# Minibinder variants against a DUF1652 domain protein

The target is a DUF1652 domain-containing protein from a Pseudomonadota bacterium.

Target sequence: MSQDAHVVRKEMGYTHKEFIRLLPRAVDGADMAVTGNRFEVADGERSLCIELGEEGERRIASFRLPMTPVSLTFTGYDKAGIEAVLDRFWRTYQKGGG

Starting binder, 93 residues: ESELERAFRVLERFLRERGLSKDNVRADFDDEDGTLLDVDPDDNVPPEDVAVDPSGEFRIEKRPAPPDDPDPDDYYLGYIRRRDRVFRFRIRR

A model of the two together, with the target as the first chain:
């Protein structure tokens, strides 16, 4: 098992509650170990850790838009594996509906 | 005023004209590599459920919730395109 980690960070336009509501779909129903705002998904010898930063907001013109920093840490994944997970992840949160 | 602020003023007008709340707006932004959002127009949306700017750089569509969406209410999905940037958003009812 590789011990190298690959980290993806993104500021996402969701509150913590909204992000967490959609998270099961983003991980295709995988079991998650939850500790506060840290969500761990094991896949054999691979693991994905999803961590939510402090919930904030962006102020643009007269809008207050929720924003949550999100970190995804991939351990034991190769490039194709990371791309597959991220494709599902971004599709879940980028389409607005699902 | 930045291009982002100008784009959101267009959205603000849209909301005001329709009595929609700014509190229900969520936005995601393109990063520099353009890998984030793909908001394709839906040709099957009835014309009364579509709003466009005369310039064609602002488009909002009223859409039904996807079948498996945890929120069954209709929503608005759209974008504001300025130069080489796209500002994508959704508005929940």
């Amino acid at each position: 098992m590789s011990q190298d980690a690959h980290v993806v960070r993104k500021e996402m336009g969701y509150t913590h509650k909204e992000f967490i509501r959609l998270l099961p779909r983003a991980v295709d129903g995988a079991d998650m170990a939850v500790t506060g705002n840290r969500f761990e998904v094991a896949d054999g010898e691979r693991s994905l850790c999803i961590e939510l930063g402090e919930e904030g907001e962006r102020r643009i013109a007269s809008f207050r838009l929720p924003m949550t920093p999100v970190s995804l840490t991939f351990t034991g994944y190769d490039k194709a594996g990371i791309e597959a997970v991220l494709d599902r992840f971004w599709r879940t949160y980028q389409k607005g509906g699902g | 005023e930045s291009e982002l602020e100008r784009a959101f003023r267009v959205l603000e007008r849209f909301l005001r004209e329709r009595g929609l709340s700014k509190d229900n707006v969520r936005a995601d932004f393109d990063d520099e590599d353009g890998t984030l959002l793909d908001v394709d127009p839906d040709d099957n949306v009835p014309p009364e459920d579509v709003a466009v700017d005369p310039s064609g750089e602002f488009r909002i569509e009223k859409r039904p919730a996807p079948p498996d969406d945890p929120d069954p209410d209709d929503y608005y999905l759209g974008y504001i395109r300025r130069r080489d940037r796209v500002f994508r958003f959704r508005i929940r009812r």

Every structure and binding effect here is computed and, however plausible, has not been measured.

## Around the target's Q94

The first mutant to flag is L77E, probably indistinguishable in affinity from the parent sequence, which for now is the starting binder. On the binder's strand 3, leucine only grazes the target's K95, and glutamate only grazes its Q94. So marginal a contact seems to tolerate either a hydrophobic or a charged side chain.

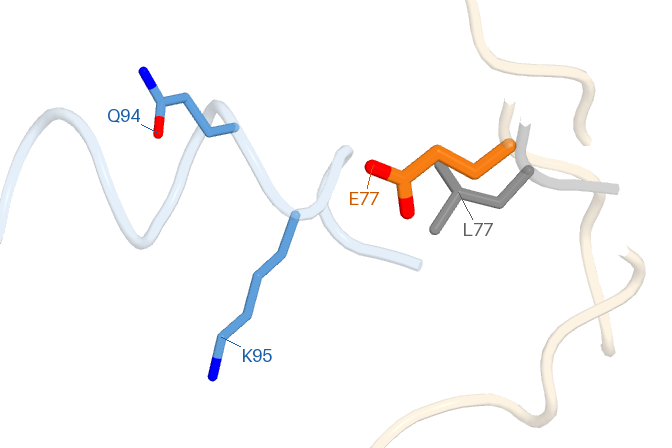
L77E beside the target's Q94 and K95, with the old side chain gray, the new one orange and target residues blue. Here and below, any dashes link polar atoms that lie close in one sampled model; the text counts only contacts that most of the models share.

Consider L36I with R82L. Relative to the parent sequence, predicted affinity is neither raised nor lowered. The binder's loop residue L36 rests against the target's Q94, which isoleucine hardly reaches, while position 82 stays off the interface. A new salt bridge from the binder's D30 to the target's K10 may offset the lost packing.

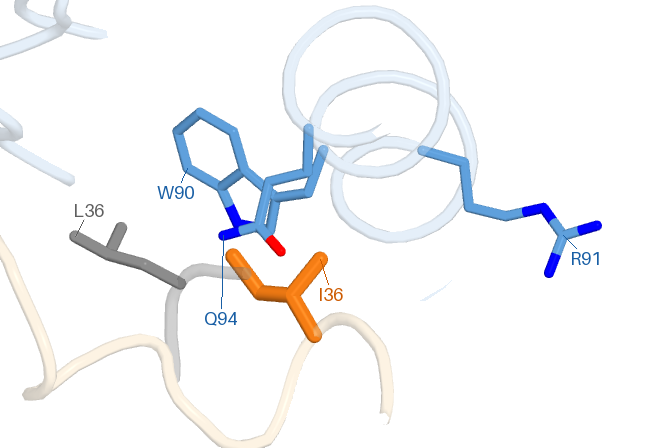
L36I near the target's W90, R91 and Q94, with the old binder overlaid on the new pose.

D28Y in the binder likely makes it a poorer partner than the parent sequence. This loop aspartate lightly brushes the target's G13, Y14, Y93 and Q94, whereas tyrosine settles against Q94. Since the added packing does not pay, I suspect the spot prefers something small and polar.

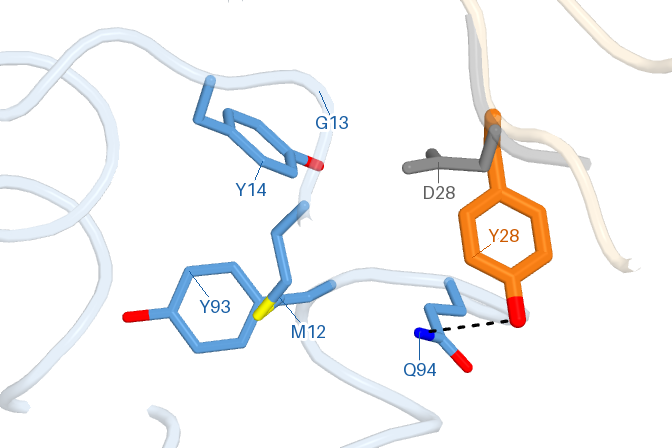
D28Y among the target's M12, G13, Y14, Y93 and Q94.

Versus the parent sequence, L4V with D28L is predicted to bind worse. In helix 1, valine gives up most of L4's contact with the target's I60, and the binder's F29 loses I60 too. L28 lies against the target's Y14 and Q94. Either change could be responsible, though the result fits a dislike of hydrophobic bulk at 28.

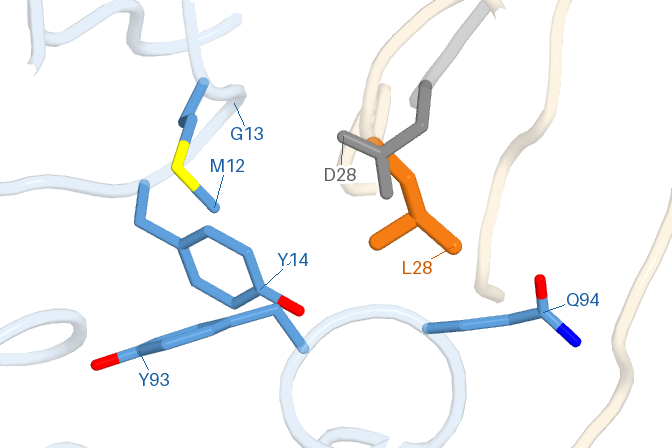
D28L among the target's M12, G13, Y14, Y93 and Q94.

## The target's I60–F63 segment

Carrying E12D, the modelled complex appears as stable as with the parent sequence. The binder's E12, in helix 1, hydrogen-bonds to the target's S62 and leans on F63. The shorter aspartate keeps only the F63 contact, so that hydrogen bond seems dispensable here.

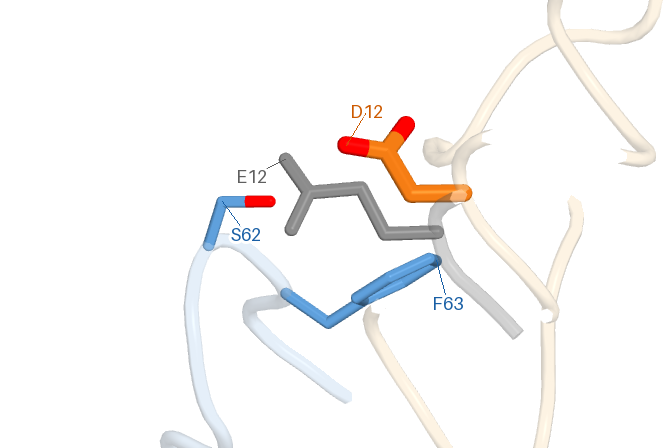
E12D next to the target's S62 and F63.

In comparison to the parent sequence, the binder carrying L4I shows no change in predicted affinity. Isoleucine, like valine, makes only glancing contact with the target's I60. Loosening this contact therefore need not be costly, which casts a little more suspicion on D28L in the earlier pair.

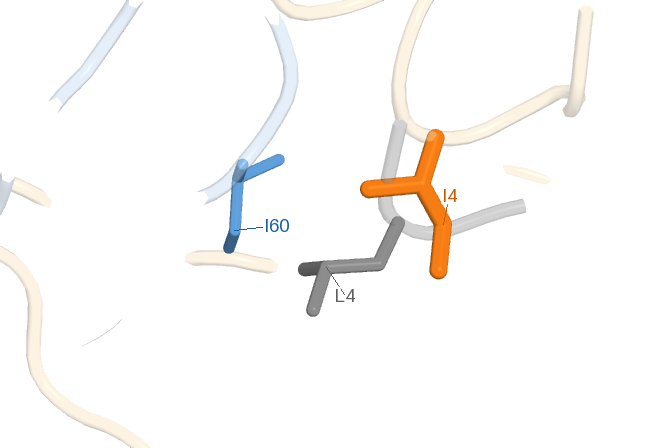
L4I facing the target's I60.

Next to flag is K22L, probably no tighter or looser than the parent sequence. The binder's loop lysine hydrogen-bonds to the target's S62 and lies along F63, while leucine nestles against both without the bond. The hydrocarbon part of the side chain may be what matters.

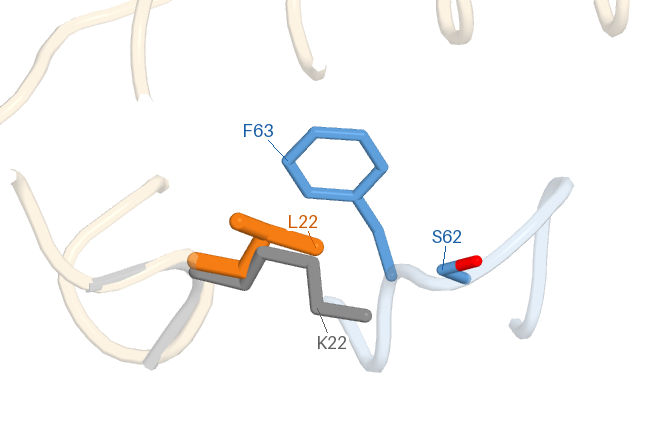
K22L against the target's S62 and F63.

Consider L4M. Predicted affinity stays level with that of the parent sequence. Flexible methionine preserves leucine's contact with the target's I60, suggesting that position 4 accepts several aliphatic shapes. None of the changes so far is carried forward.

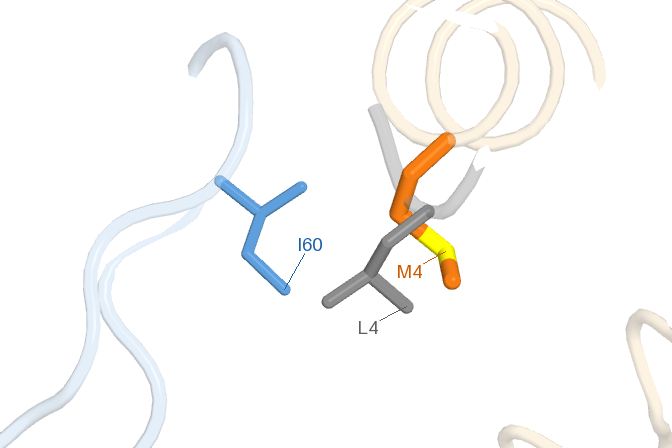
L4M facing the target's I60.

## The binder's loops, sheet and first helix

L36V leaves the binder likely on par with the parent sequence. Valine no longer reaches the target's Q94, and the binder's neighbouring L37 lets go as well. As with L36I, the binder's D30 pairs with the target's K10, and the Q94 packing looks expendable.

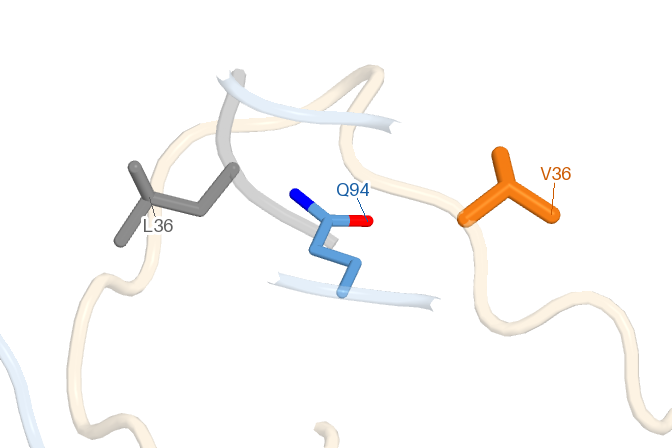
L36V near the target's Q94, with the old binder overlaid on the new pose.

Versus the parent sequence, Y76R is predicted to bind better, and it becomes the new parent. Neither side chain at this strand 3 position makes a lasting contact with the target. The binder's R90 gains a hydrogen bond to the backbone of the target's G13, but that bond also appears in neutral mutants. The contacts do not explain the gain, which may come indirectly through the binder's fold or charge.

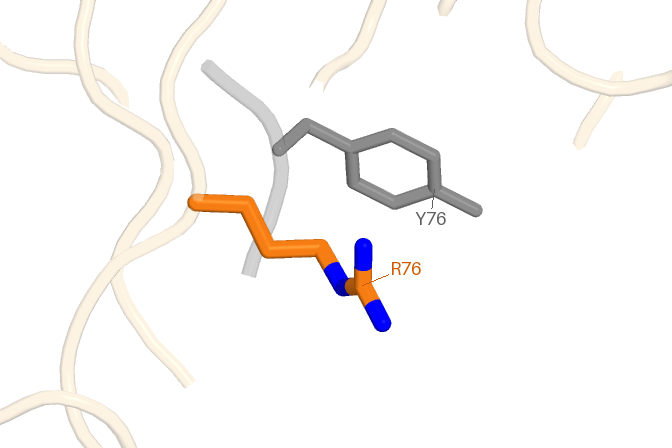
Y76R, with no target residue close enough to be drawn.

Carrying L11V, the modelled complex appears less stable than with the parent sequence. Both residues touch the target's F63 from helix 1, but the binder's nearby F8 loses the target's L65. Valine is shorter and less suited to a helix, so it may support this hydrophobic cluster less well.

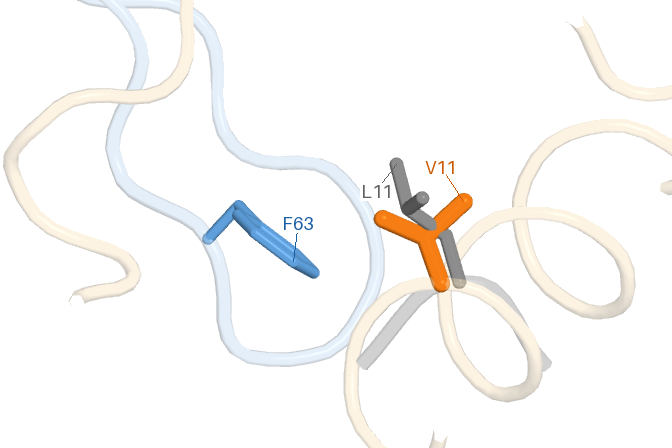
L11V against the target's F63.

In comparison to the parent sequence, the binder carrying R90V shows a loss of predicted affinity. From strand 4, arginine reaches out to hydrogen-bond with the backbone of the target's G13 and lie against Y14. Valine has neither the length nor the donor groups and loses both interactions, which probably explains the drop.

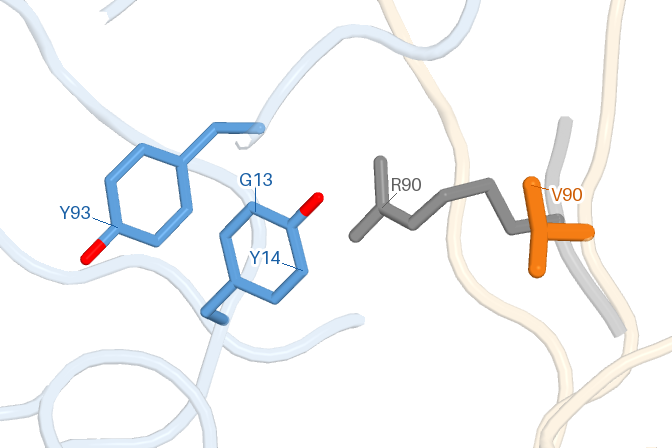
R90V near the target's G13, Y14 and Y93.

## The charged patch at the target's E18 and R21

Another to flag is R26M with D71K, probably far looser than the parent sequence. The binder's loop residue R26 forms a salt bridge with the target's E18 and rests on P66. Methionine touches both but carries no charge. The binder's D71 pairs with the target's R21, and lysine replaces that attraction with a like charge and little contact. The broken salt bridges are the likely cause, though their shares cannot be separated.

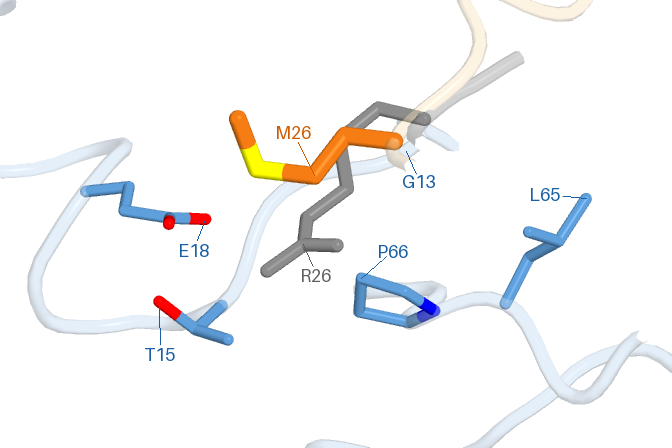
R26M among the target's G13, T15, E18, L65 and P66.

Consider D68E with R92H. Predicted affinity is about the same as for the parent sequence, which stays in place. Neither acid at loop position 68 holds on to the target. Histidine gives up the salt bridge that the binder's R92 now makes with the target's E18, so not every bridge to E18 seems to count equally.

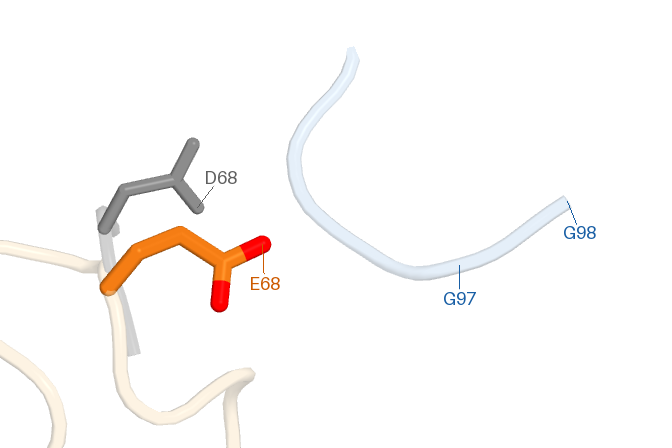
D68E near the target's G97 and G98.

## Helix 1 and its surroundings

L15V with I60V in the binder gives a likely better partner than the parent sequence, and both changes are carried forward. V15 withdraws from the target's F63, keeping only a faint contact, and the binder's position 60, on strand 2, is off the interface throughout. Elsewhere on helix 1, E5 gains a hydrogen bond to the backbone of the target's A61, while E12 meets A61 and bonds to the backbone of S62. The smaller side chains may let the helix seat differently, but neither can be credited alone.

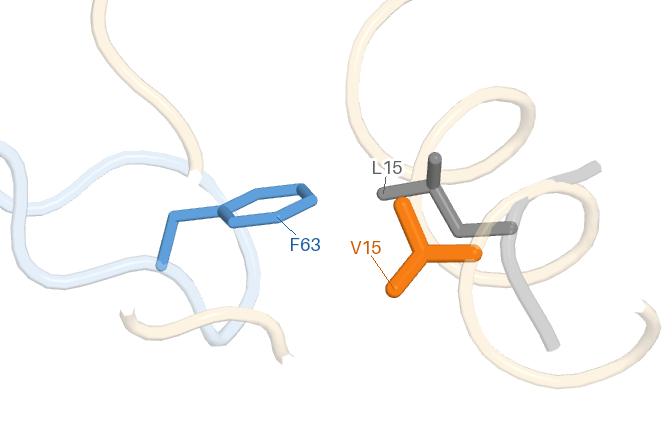
L15V beside the target's F63.

Versus the parent sequence, R26K is predicted to bind far worse. Arginine bridges to the target's E18 and covers P66, whereas the lysine mutant cannot be placed reliably on the target. Positive charge alone is apparently insufficient. The reach and flat, multi-donor guanidinium of arginine probably matter, which would also fit the methionine result.

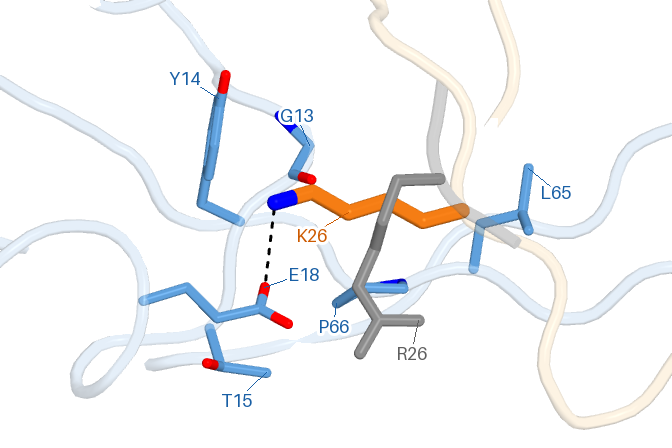
R26K among the target's G13, Y14, T15, E18, L65 and P66.

Carrying A7V and V52E, the modelled complex appears much less stable than with the parent sequence. Neither position, on helix 1 and strand 1 respectively, contacts the target directly. Yet the binder's E5 loses the target's I60 and A61, and its E12 slips off A61. A branched residue in the helix or a new charge in the sheet could disturb how the helix is presented.

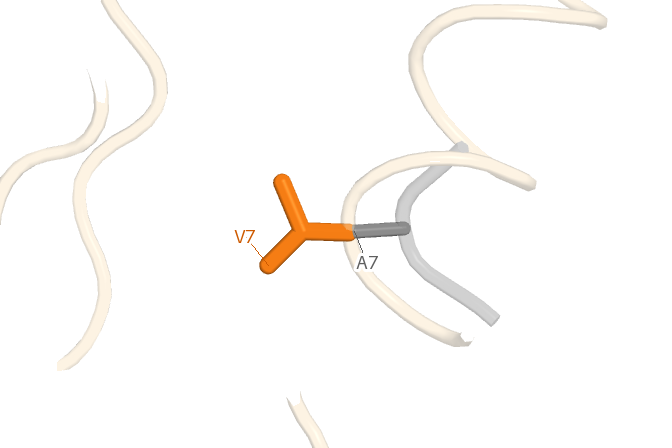
A7V, with no target residue close enough to be drawn.

In comparison to the parent sequence, the binder carrying E12V and V25I shows a large loss of predicted affinity. In the parent, E12 lies across the target's A61, S62 and F63, bonding to both the backbone and side chain of S62, and the binder's loop residue V25 abuts F63. The mutant has no trustworthy bound structure. Valine cannot make those bonds and isoleucine may crowd F63, but the blame cannot be assigned.

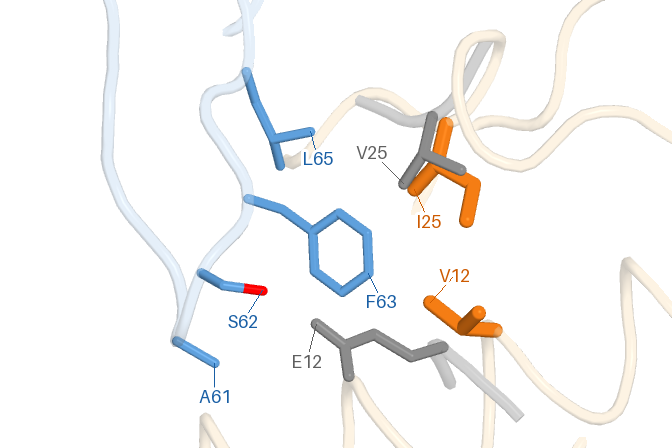
E12V and V25I around the target's A61, S62, F63 and L65.

## The assembled interface

The best design combines L15V, I60V and Y76R. It is predicted to bind far better than the starting binder, and its interface is modelled with confidence.

Final sequence: ESELERAFRVLERFVRERGLSKDNVRADFDDEDGTLLDVDPDDNVPPEDVAVDPSGEFRVEKRPAPPDDPDPDDYRLGYIRRRDRVFRFRIRR

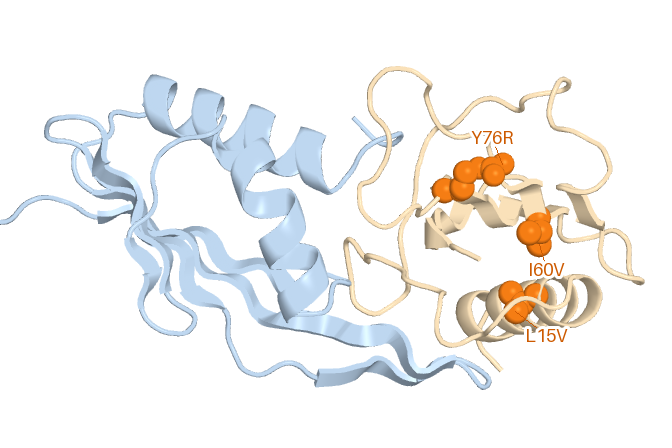
The final complex, with the target pale blue, the binder pale orange and side chains that differ from the start as orange spheres.

## What this target wants

The predictions favor a hydrophobic cover for the target's I60 and F63, supplied by the binder's L4, F8, L11, V25 and F29. Position 4 accepts leucine, isoleucine or methionine, while 11 prefers leucine to valine. Alongside, the binder's E5 and E12 offer hydrogen bonds to the target's A61 and S62, although aspartate at 12 is tolerated in the starting background.

They also favor arginine at binder position 26, against the target's E18 and P66, and at 90, against G13 and Y14. Position 28 seems to want a small polar residue, and in the final model D28 bonds to the target's G13 backbone. Acidic loop residues, finally the binder's D69 and D73, complement the target's R21, R25 and K95.

The changes to avoid are replacing either arginine, even with lysine at 26, putting hydrophobic bulk at 28, and the pairs A7V with V52E and E12V with V25I. Extra packing on the target's Q94 shows no predicted benefit. The favored changes themselves make little or no contact with the target, so residues behind the interface deserve attention too.